The target, a thioredoxin family protein: MKTIIAQSLLKSIPYSEYRKRITELLLQNKSTGNEQSDDLLQYSKLNDTRMNRLDKTIRIEEKVLKSFNSLKKKYYWLVISESWCGDAAQLIPVFNKIANESESIELRLIFRDENEALMNLFLTNGSKSIPKIIILEKETMQLKGSWGPRPEGAVNLIKSYKEQYGIVDETAKTDLQLWYLHDKGLSTQNELATLMRDLEQLAN

The starting design, a 79-residue minibinder: DSRKKVRKVLRFAVTMIEIFADDGDVDEDVIEVIADFIIKNRKLKKEEFPGFKKELREKAKENGEEAEELLELLEEKLQ

Folding the sequences together gives this model.
């Protein structure tokens, strides 16, 4: 576990390089990951457009920023992602905004399909769900926790949809995008602030 | 059925227009990405377009400029 995480961190990239790799692949009509298909390409194009917008519009609330700036330790947020993942496109710009406005958090990204051993350590109910934040204390490289793939409101929306319709289809994905629009990243930033505060309090 | 597909495509289009129009900026490149998605992923057909056009105008009234721009691109691409 510790060796896989440490090696993955060494392979990881900053947000600017993550975005650059995605846009360079899109110029070649490709998405990230092992599978190439028209569907994944179209989702990746839509997601890149969404991330461009979110980079400009996401705001971190003052109380949340205060919470992150009160942390006494420094952390990596190592995030597993792929360009075609709609949740990743909605969430990673929020992670990046927090990291840029905090002295305590360094955001690093790594691709899921190229790092199966890492993904298998951070499954969600047995599934390779992304995005997934792996939280490491910088000084010790100690694993402190994880978060993902979705804030609670988004989890509940998909759960309710699946209970009603039996499948998570294109309509569910459209509804989820609207949920993220109306949430404005607020659920995500509040959950992450609470998580980091709790993790640091338990660091005895 | 074709009507069920068109209703799902309409829901997608209205939602995407709302999402990208929210900050007040309309980007022609963004509208083209949406149009390409509707054609290539959602597979809207030329014969389905007249009904889709009517419904989009009614349902996206708050974003009428974006809706018209999308409709122009779709009509062009479906020819």
């Amino acid at each position: 576990m510790k060796t896989i995480i440490a090696q993955s961190l060494l392979k990881s990239i900053p947000y600017s390089e993550y975005r650059k790799r995605i846009t360079e692949l899109l110029l070649q009509n490709k998405s990230t990951g092992n599978e190439q298909s028209d569907d994944l390409l179209q989702y990746s194009k839509l997601n890149d457009t969404r991330m461009n917008r979110l980079d400009k519009t996401i705001r971190i609330e003052e109380k949340v920023l205060k919470s992150f700036n009160s942390l006494k330790k420094k952390y990596y947020w190592l995030v597993i992602s792929e360009s075609w993942c709609g949740d990743a496109a909605q969430l990673i710009p929020v992670f990046n905004k927090i990291a840029n406005e905090s002295e305590s958090i360094e955001l690093r990204l790594i691709f899921r399909d190229e790092n199966e051993a890492l993904m298998n350590l951070f499954l969600t109910n047995g599934s390779k769900s992304i995005p997934k934040i792996i939280i490491l204390e910088k000084e010790t490289m100690q694993l402190k926790g994880s978060w993902g793939p979705r804030p609670e409101g988004a989890v509940n929306l998909i759960k309710s949809y699946k209970e009603q319709y039996g499948i998570v289809d294109e309509t569910a994905k459209t509804d989820l995008q609207l949920w993220y629009l109306h949430d404005k990243g607020l659920s995500t930033q509040n959950e992450l602030a609470t998580l980091m505060r709790d993790l640091e309090q338990l660091a005895n | 059925d074709s009507r069920k597909k068109v209703r799902k495509v309409l829901r997608f289009a209205v939602t995407m227009i709302e999402i990208f129009a929210d900050d007040g900026d309309v980007d022609e490149d963004v509208i083209e990405v949406i149009a390409d998605f509707i054609i290539k992923n959602r597979k809207l057909k030329k014969e389905e377009f007249p009904g889709f056009k009517k419904e989009l105008r009614e349902k996206a009234k708050e974003n009428g400029e974006e809706a018209e721009e999308l409709l122009e691109l779709l009509e062009e691409k479906l020819q």

The site was mostly helical, with one side running from target D39 to T57 and the other from D169 to K184. It mixed leucines (L46, L178, L181) with polar and charged residues. The binder's first helix reached both sides, while its second lay mainly along target D39 to T49. All structures and binding outcomes here were computed, and none was tested by experiment. Each mutant changed only the binder and was compared with the current lead, the best design up to that point.

Mutant D36→G, assessed against the target, showed a large loss in predicted affinity. D36, on the second helix, had only grazed target Q42, yet with glycine the binder could not be placed reliably. So faint a contact did not explain the loss, though glycine's flexibility may have loosened the helix.

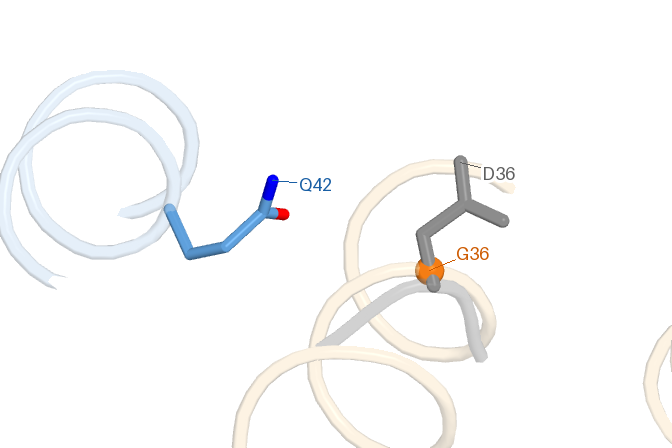
D36→G beside target Q42, with the old side chain gray, the new one orange and target residues blue. The close-ups each come from a single predicted structure, whose polar contacts are dashed; some don't hold up in repeat predictions, and the text doesn't count them.

In the presence of V33→L, modelled binding appeared greatly diminished. V33, also on the second helix, had rested against target K45 and L46, and the leucine mutant had no dependable bound position. Both side chains are hydrophobic, so leucine's extra length or different branching was the likely difficulty.

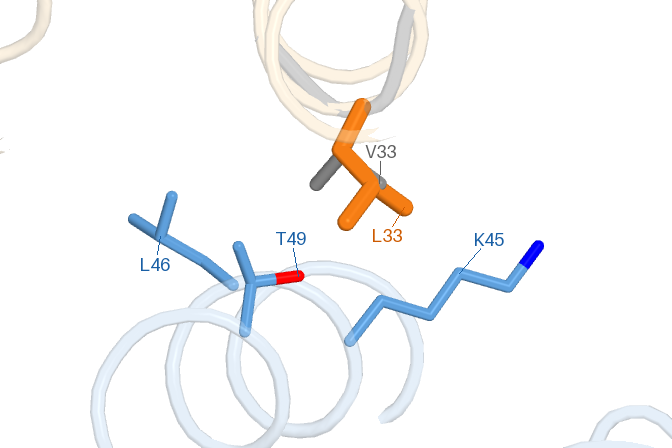
V33→L laid onto the earlier design's pose, with target K45, L46 and T49.

The bottom line on F20→W was improved predicted binding, and this mutant became the current lead. At the end of the first helix, F20 had touched target L46, T49, R50 and R53, of which tryptophan kept T49 and R53. Binder I19 gained target R53 and V33 gained target T49, while M16 left target Q177. The benefit may have come from how these neighbours settled around the larger ring.

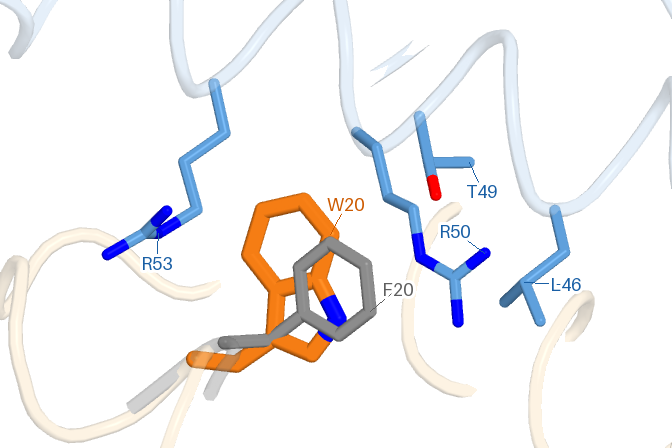
F20→W among target L46, T49, R50 and R53.

Mutant F37→R suffered a large loss in computed affinity. From the second helix, the phenyl ring had lain against target Q42, Y43 and L46. Arginine made salt bridges with target D39 and E170 and a hydrogen bond to Q42, but the binder shifted, taking F12 off target L46 and I19 off target R53 and L181. The new contacts apparently could not repay the lost packing.

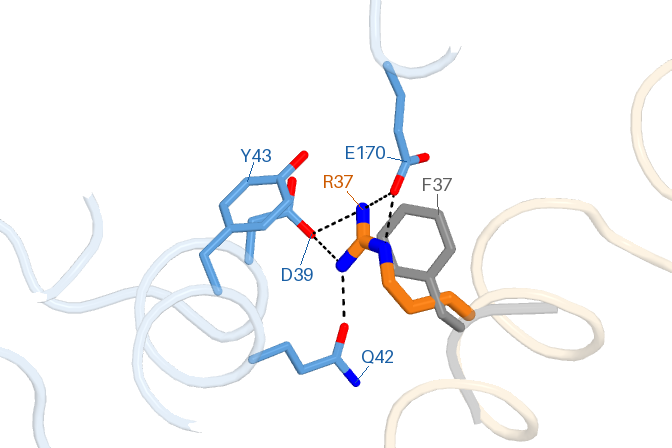
F37→R with target D39, Q42, Y43 and E170, the old binder laid onto the new pose.

With D23→E present, predicted binding appeared much weaker. D23, in the loop after the first helix, had formed a salt bridge with target R53. Glutamate kept the charge and added just one methylene, yet no convincing complex emerged, suggesting that reach or loop geometry mattered as well as charge.

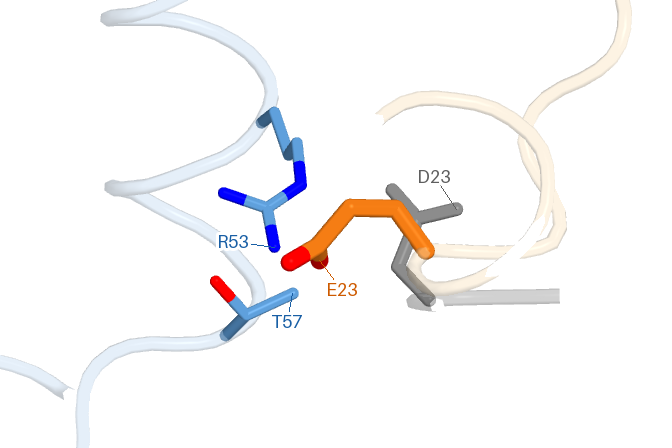
D23→E laid onto the earlier design's pose, with target R53 and T57.

The verdict on V33→Y was far poorer predicted binding. In the current lead, valine sat against target K45, L46 and T49, and with tyrosine the binder's placement became uncertain. Together with the leucine result, this pointed to a space too tight for larger side chains.

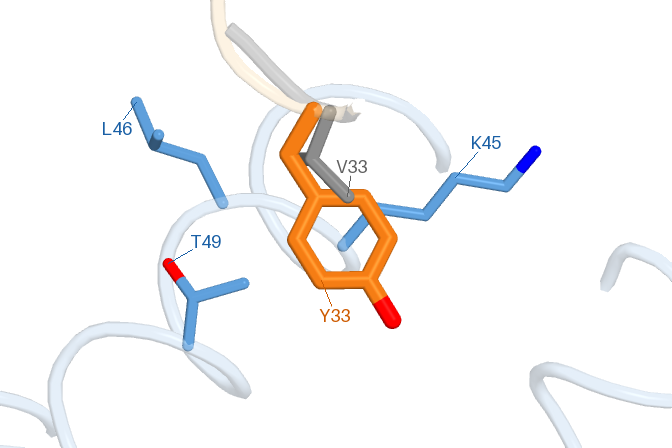
V33→Y laid onto the earlier design's pose, with target K45, L46 and T49.

Mutant K40→Y showed essentially no change in predicted affinity and was not kept. K40, on the second helix, had leaned on target Q42, close to the like charge of target K45. Tyrosine kept the Q42 contact and removed that charge, with minor rearrangements elsewhere. Any repulsion had probably cost little.

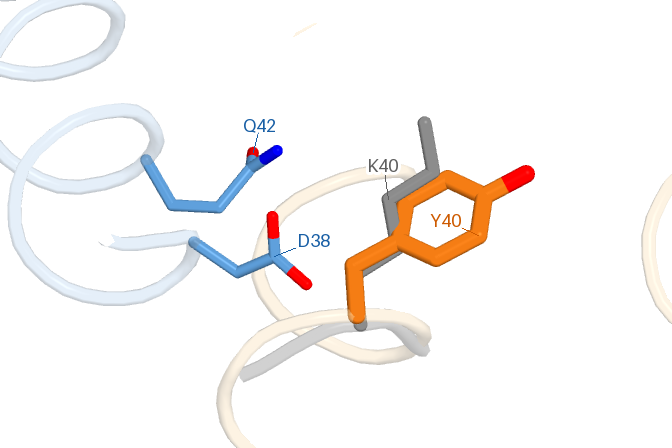
K40→Y near target D38 and Q42.

In the presence of K8→L, computed binding appeared diminished. K8, on the first helix, had made a salt bridge with target D169, whereas leucine only brushed target T171. A hydrophobic side chain seemingly had little to offer this polar patch.

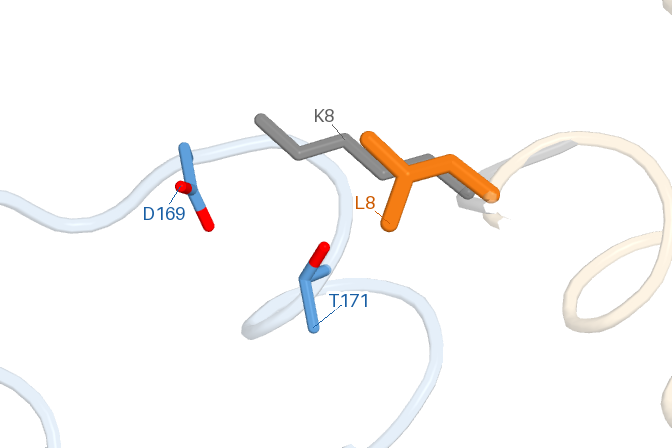
K8→L near target D169 and T171.

For D36→S, the bottom line was much poorer modelled binding. Serine skimmed target Q42 just as aspartate had, and binder V30 lost its contact with target T49. Again the contacts hardly accounted for so large a drop. Aspartate may have been supporting the binder's own structure or charge balance.

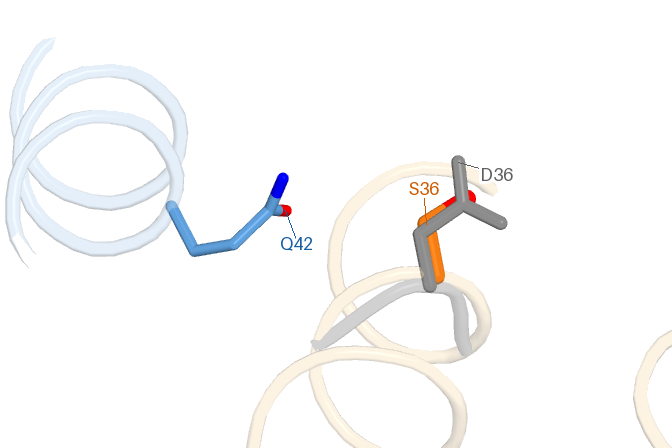
D36→S beside target Q42.

The mutant combining E18→L, I34→Y, F37→M and R42→V showed a large loss in predicted affinity. On the first helix, L18 touched target L178 but gave up glutamate's contact with L181 and hydrogen bond to H182. On the second, Y34 pressed against target L46, M37 only grazed the ring's former partners, and V42 lost arginine's hydrogen bond to target Y43. The binder shifted, and D22 lost its salt bridge with target K184. No one mutation could be blamed.

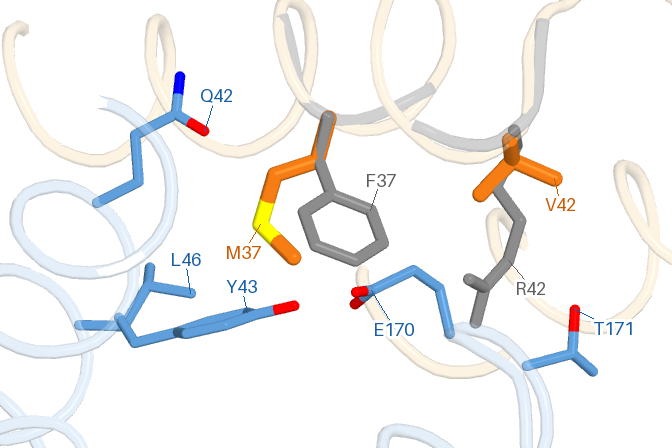
F37→M and R42→V with target Q42, Y43, L46, E170 and T171, the old binder laid onto the new pose.

With F12→Y, D25→R, V30→N and F37→W together, modelled binding appeared sharply reduced. F12 and F37 had both contacted target L46, V30 had met target T49, and loop residue D25 had no regular partner. The mutant gave no trustworthy bound arrangement. Enlarging both rings and making position 30 polar could have spoiled the packing, but the effects were inseparable.

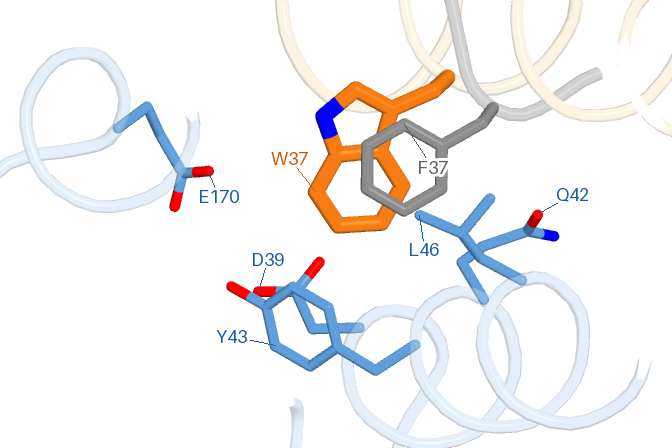
F37→W among target D39, Q42, Y43, L46 and E170.

The result for T15→S, M16→S, F37→M and R42→Y was far poorer predicted binding. The smaller serines on the first helix gave up T15's contact with target L178 and M16's with target L46, and M37 again made only glancing contacts. Y42 hydrogen-bonded to target T171 instead of Y43, while binder F12 left target L46. Thinner packing around L46 was a plausible shared cause.

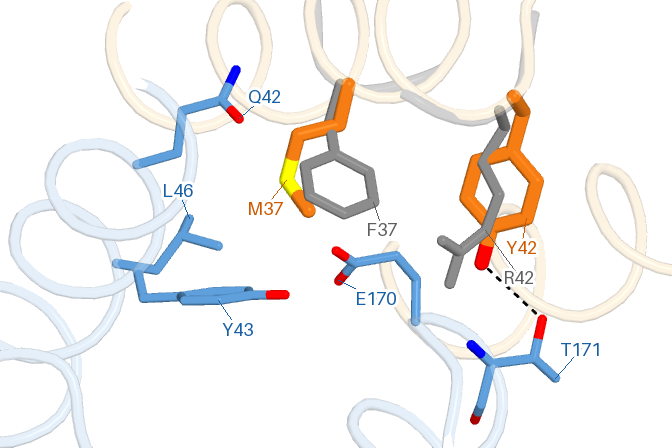
F37→M and R42→Y with target Q42, Y43, L46, E170 and T171, the old binder laid onto the new pose.

Mutant M16→E showed a gain in predicted affinity and became the current lead, carrying F20→W with it. Methionine had rested on target L46, whereas glutamate formed a salt bridge with target R50. Binder D23 lost its salt bridge with target R53, but the trade was apparently worthwhile. A position that had looked hydrophobic lay within reach of a positive charge.

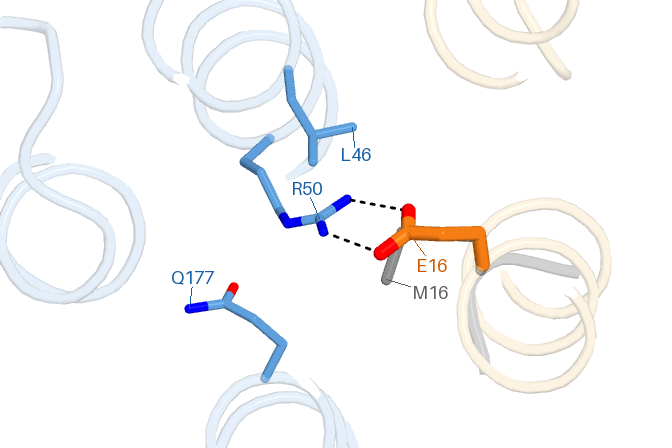
M16→E among target L46, R50 and Q177.

In the presence of E18→K, W20→F, D25→P and K40→H, computed binding appeared enhanced, and all four mutations joined E16 in the current lead. W20 had by then no steady contact, and the restored phenylalanine lay against target T49, R50 and R53. K18 lost glutamate's hydrogen bond to target H182, H40 stayed on target Q42, and P25, like the aspartate before it, had no regular partner.

Binder D23 regained its salt bridge with target R53, and the backbone of I19 hydrogen-bonded to the same arginine, although V33 and R42 lost some contacts. Proline may have stiffened the loop helpfully, but none of these mutations was tested alone on this lead.

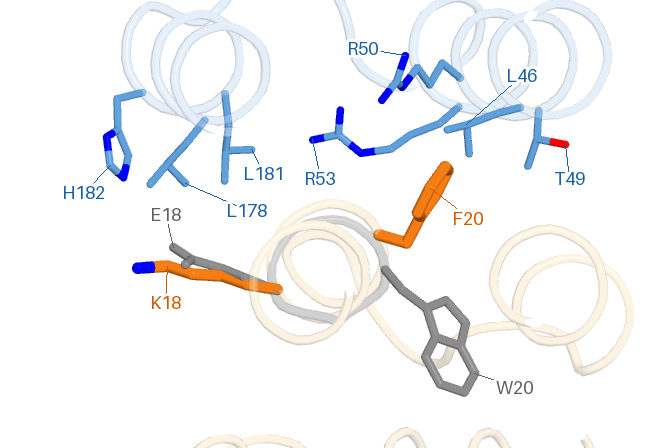
E18→K and W20→F with target L46, T49, R50, R53, L178, L181 and H182.

The bottom line on R11→K was predicted binding about unaffected, so arginine stayed. From the first helix, either residue touched target T171 and formed a salt bridge with target D175. A long, positive side chain seemed to be enough.

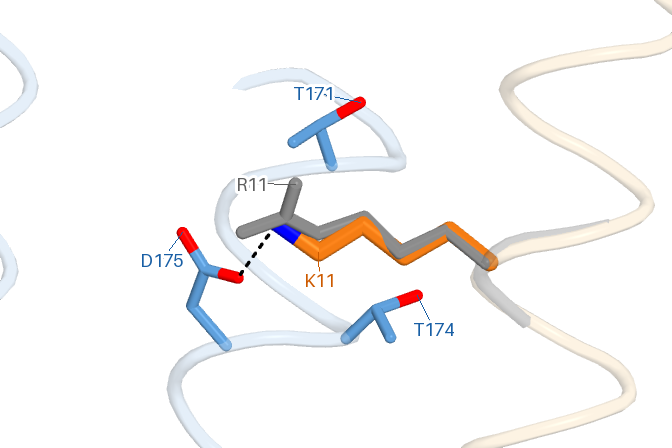
R11→K near target T171, T174 and D175.

The mutant carrying K8→E, F12→E, F20→Y and D36→E showed a large loss in computed affinity. E8 put a like charge beside target D169 where a salt bridge had been, and E12 abandoned target L46. Y20 kept target T49 and R53 and hydrogen-bonded to the backbone of R50, while E36 paired with target K45. The losses at positions 8 and 12 may have outweighed those additions, though the combination could not establish that.

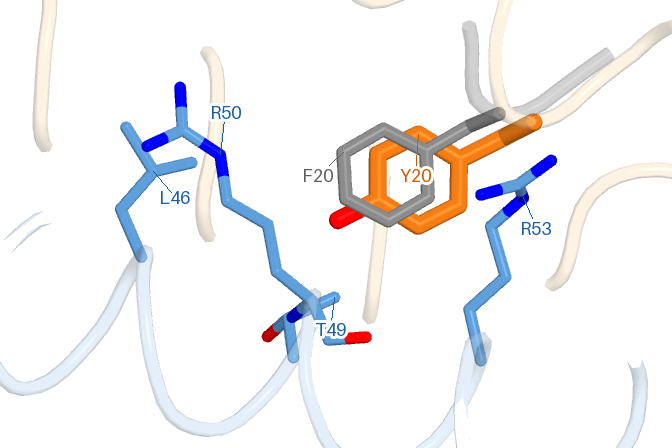
F20→Y among target L46, T49, R50 and R53.

The best design overall came from the E18→K, W20→F, D25→P and K40→H mutant. It differed from the start by M16→E, E18→K, D25→P and K40→H, position 20 having returned to phenylalanine. It was predicted to bind far better than the starting design, with a confidently modelled interface.

Its sequence was: DSRKKVRKVLRFAVTEIKIFADDGPVDEDVIEVIADFIIHNRKLKKEEFPGFKKELREKAKENGEEAEELLELLEEKLQ

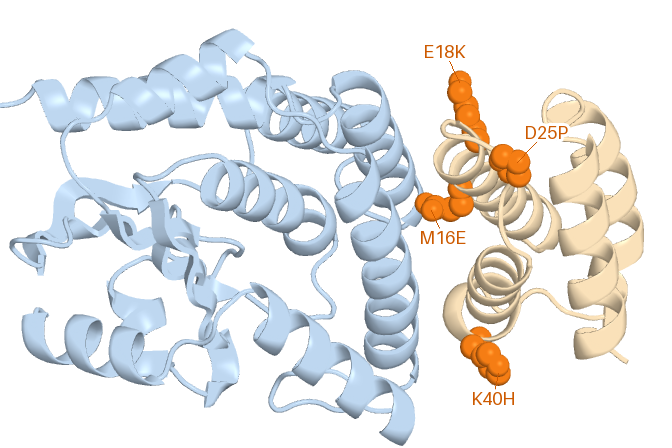
The whole final complex, with the target pale blue, the binder pale orange and the side chains that differ from the start as orange spheres.

Against this target, the predictions favored a close-fitting hydrophobic centre, with binder F12, V33 and F37 gathered on target L46. Position 33 did best with a compact valine and position 37 with phenylalanine, although only arginine was tried there alone. An aromatic ring at position 20 suited target T49 and R53, with the choice of ring apparently depending on its neighbours. Binder T15 and I19 extended the packing to target T174, Q177, L178 and L181.

Around that centre, the predictions favored complementary charges: positive side chains at binder positions 8 and 11 for target D169 and D175, glutamate at 16 for target R50, and aspartates at 22 and 23 for target K184 and R53. Position 40 tolerated change, and position 11 accepted lysine. They disfavored enlarging V33, lengthening D23, replacing K8 with leucine, and trading the F37 ring for salt bridges. They also disfavored glycine or serine in place of D36, even though that residue scarcely met the target.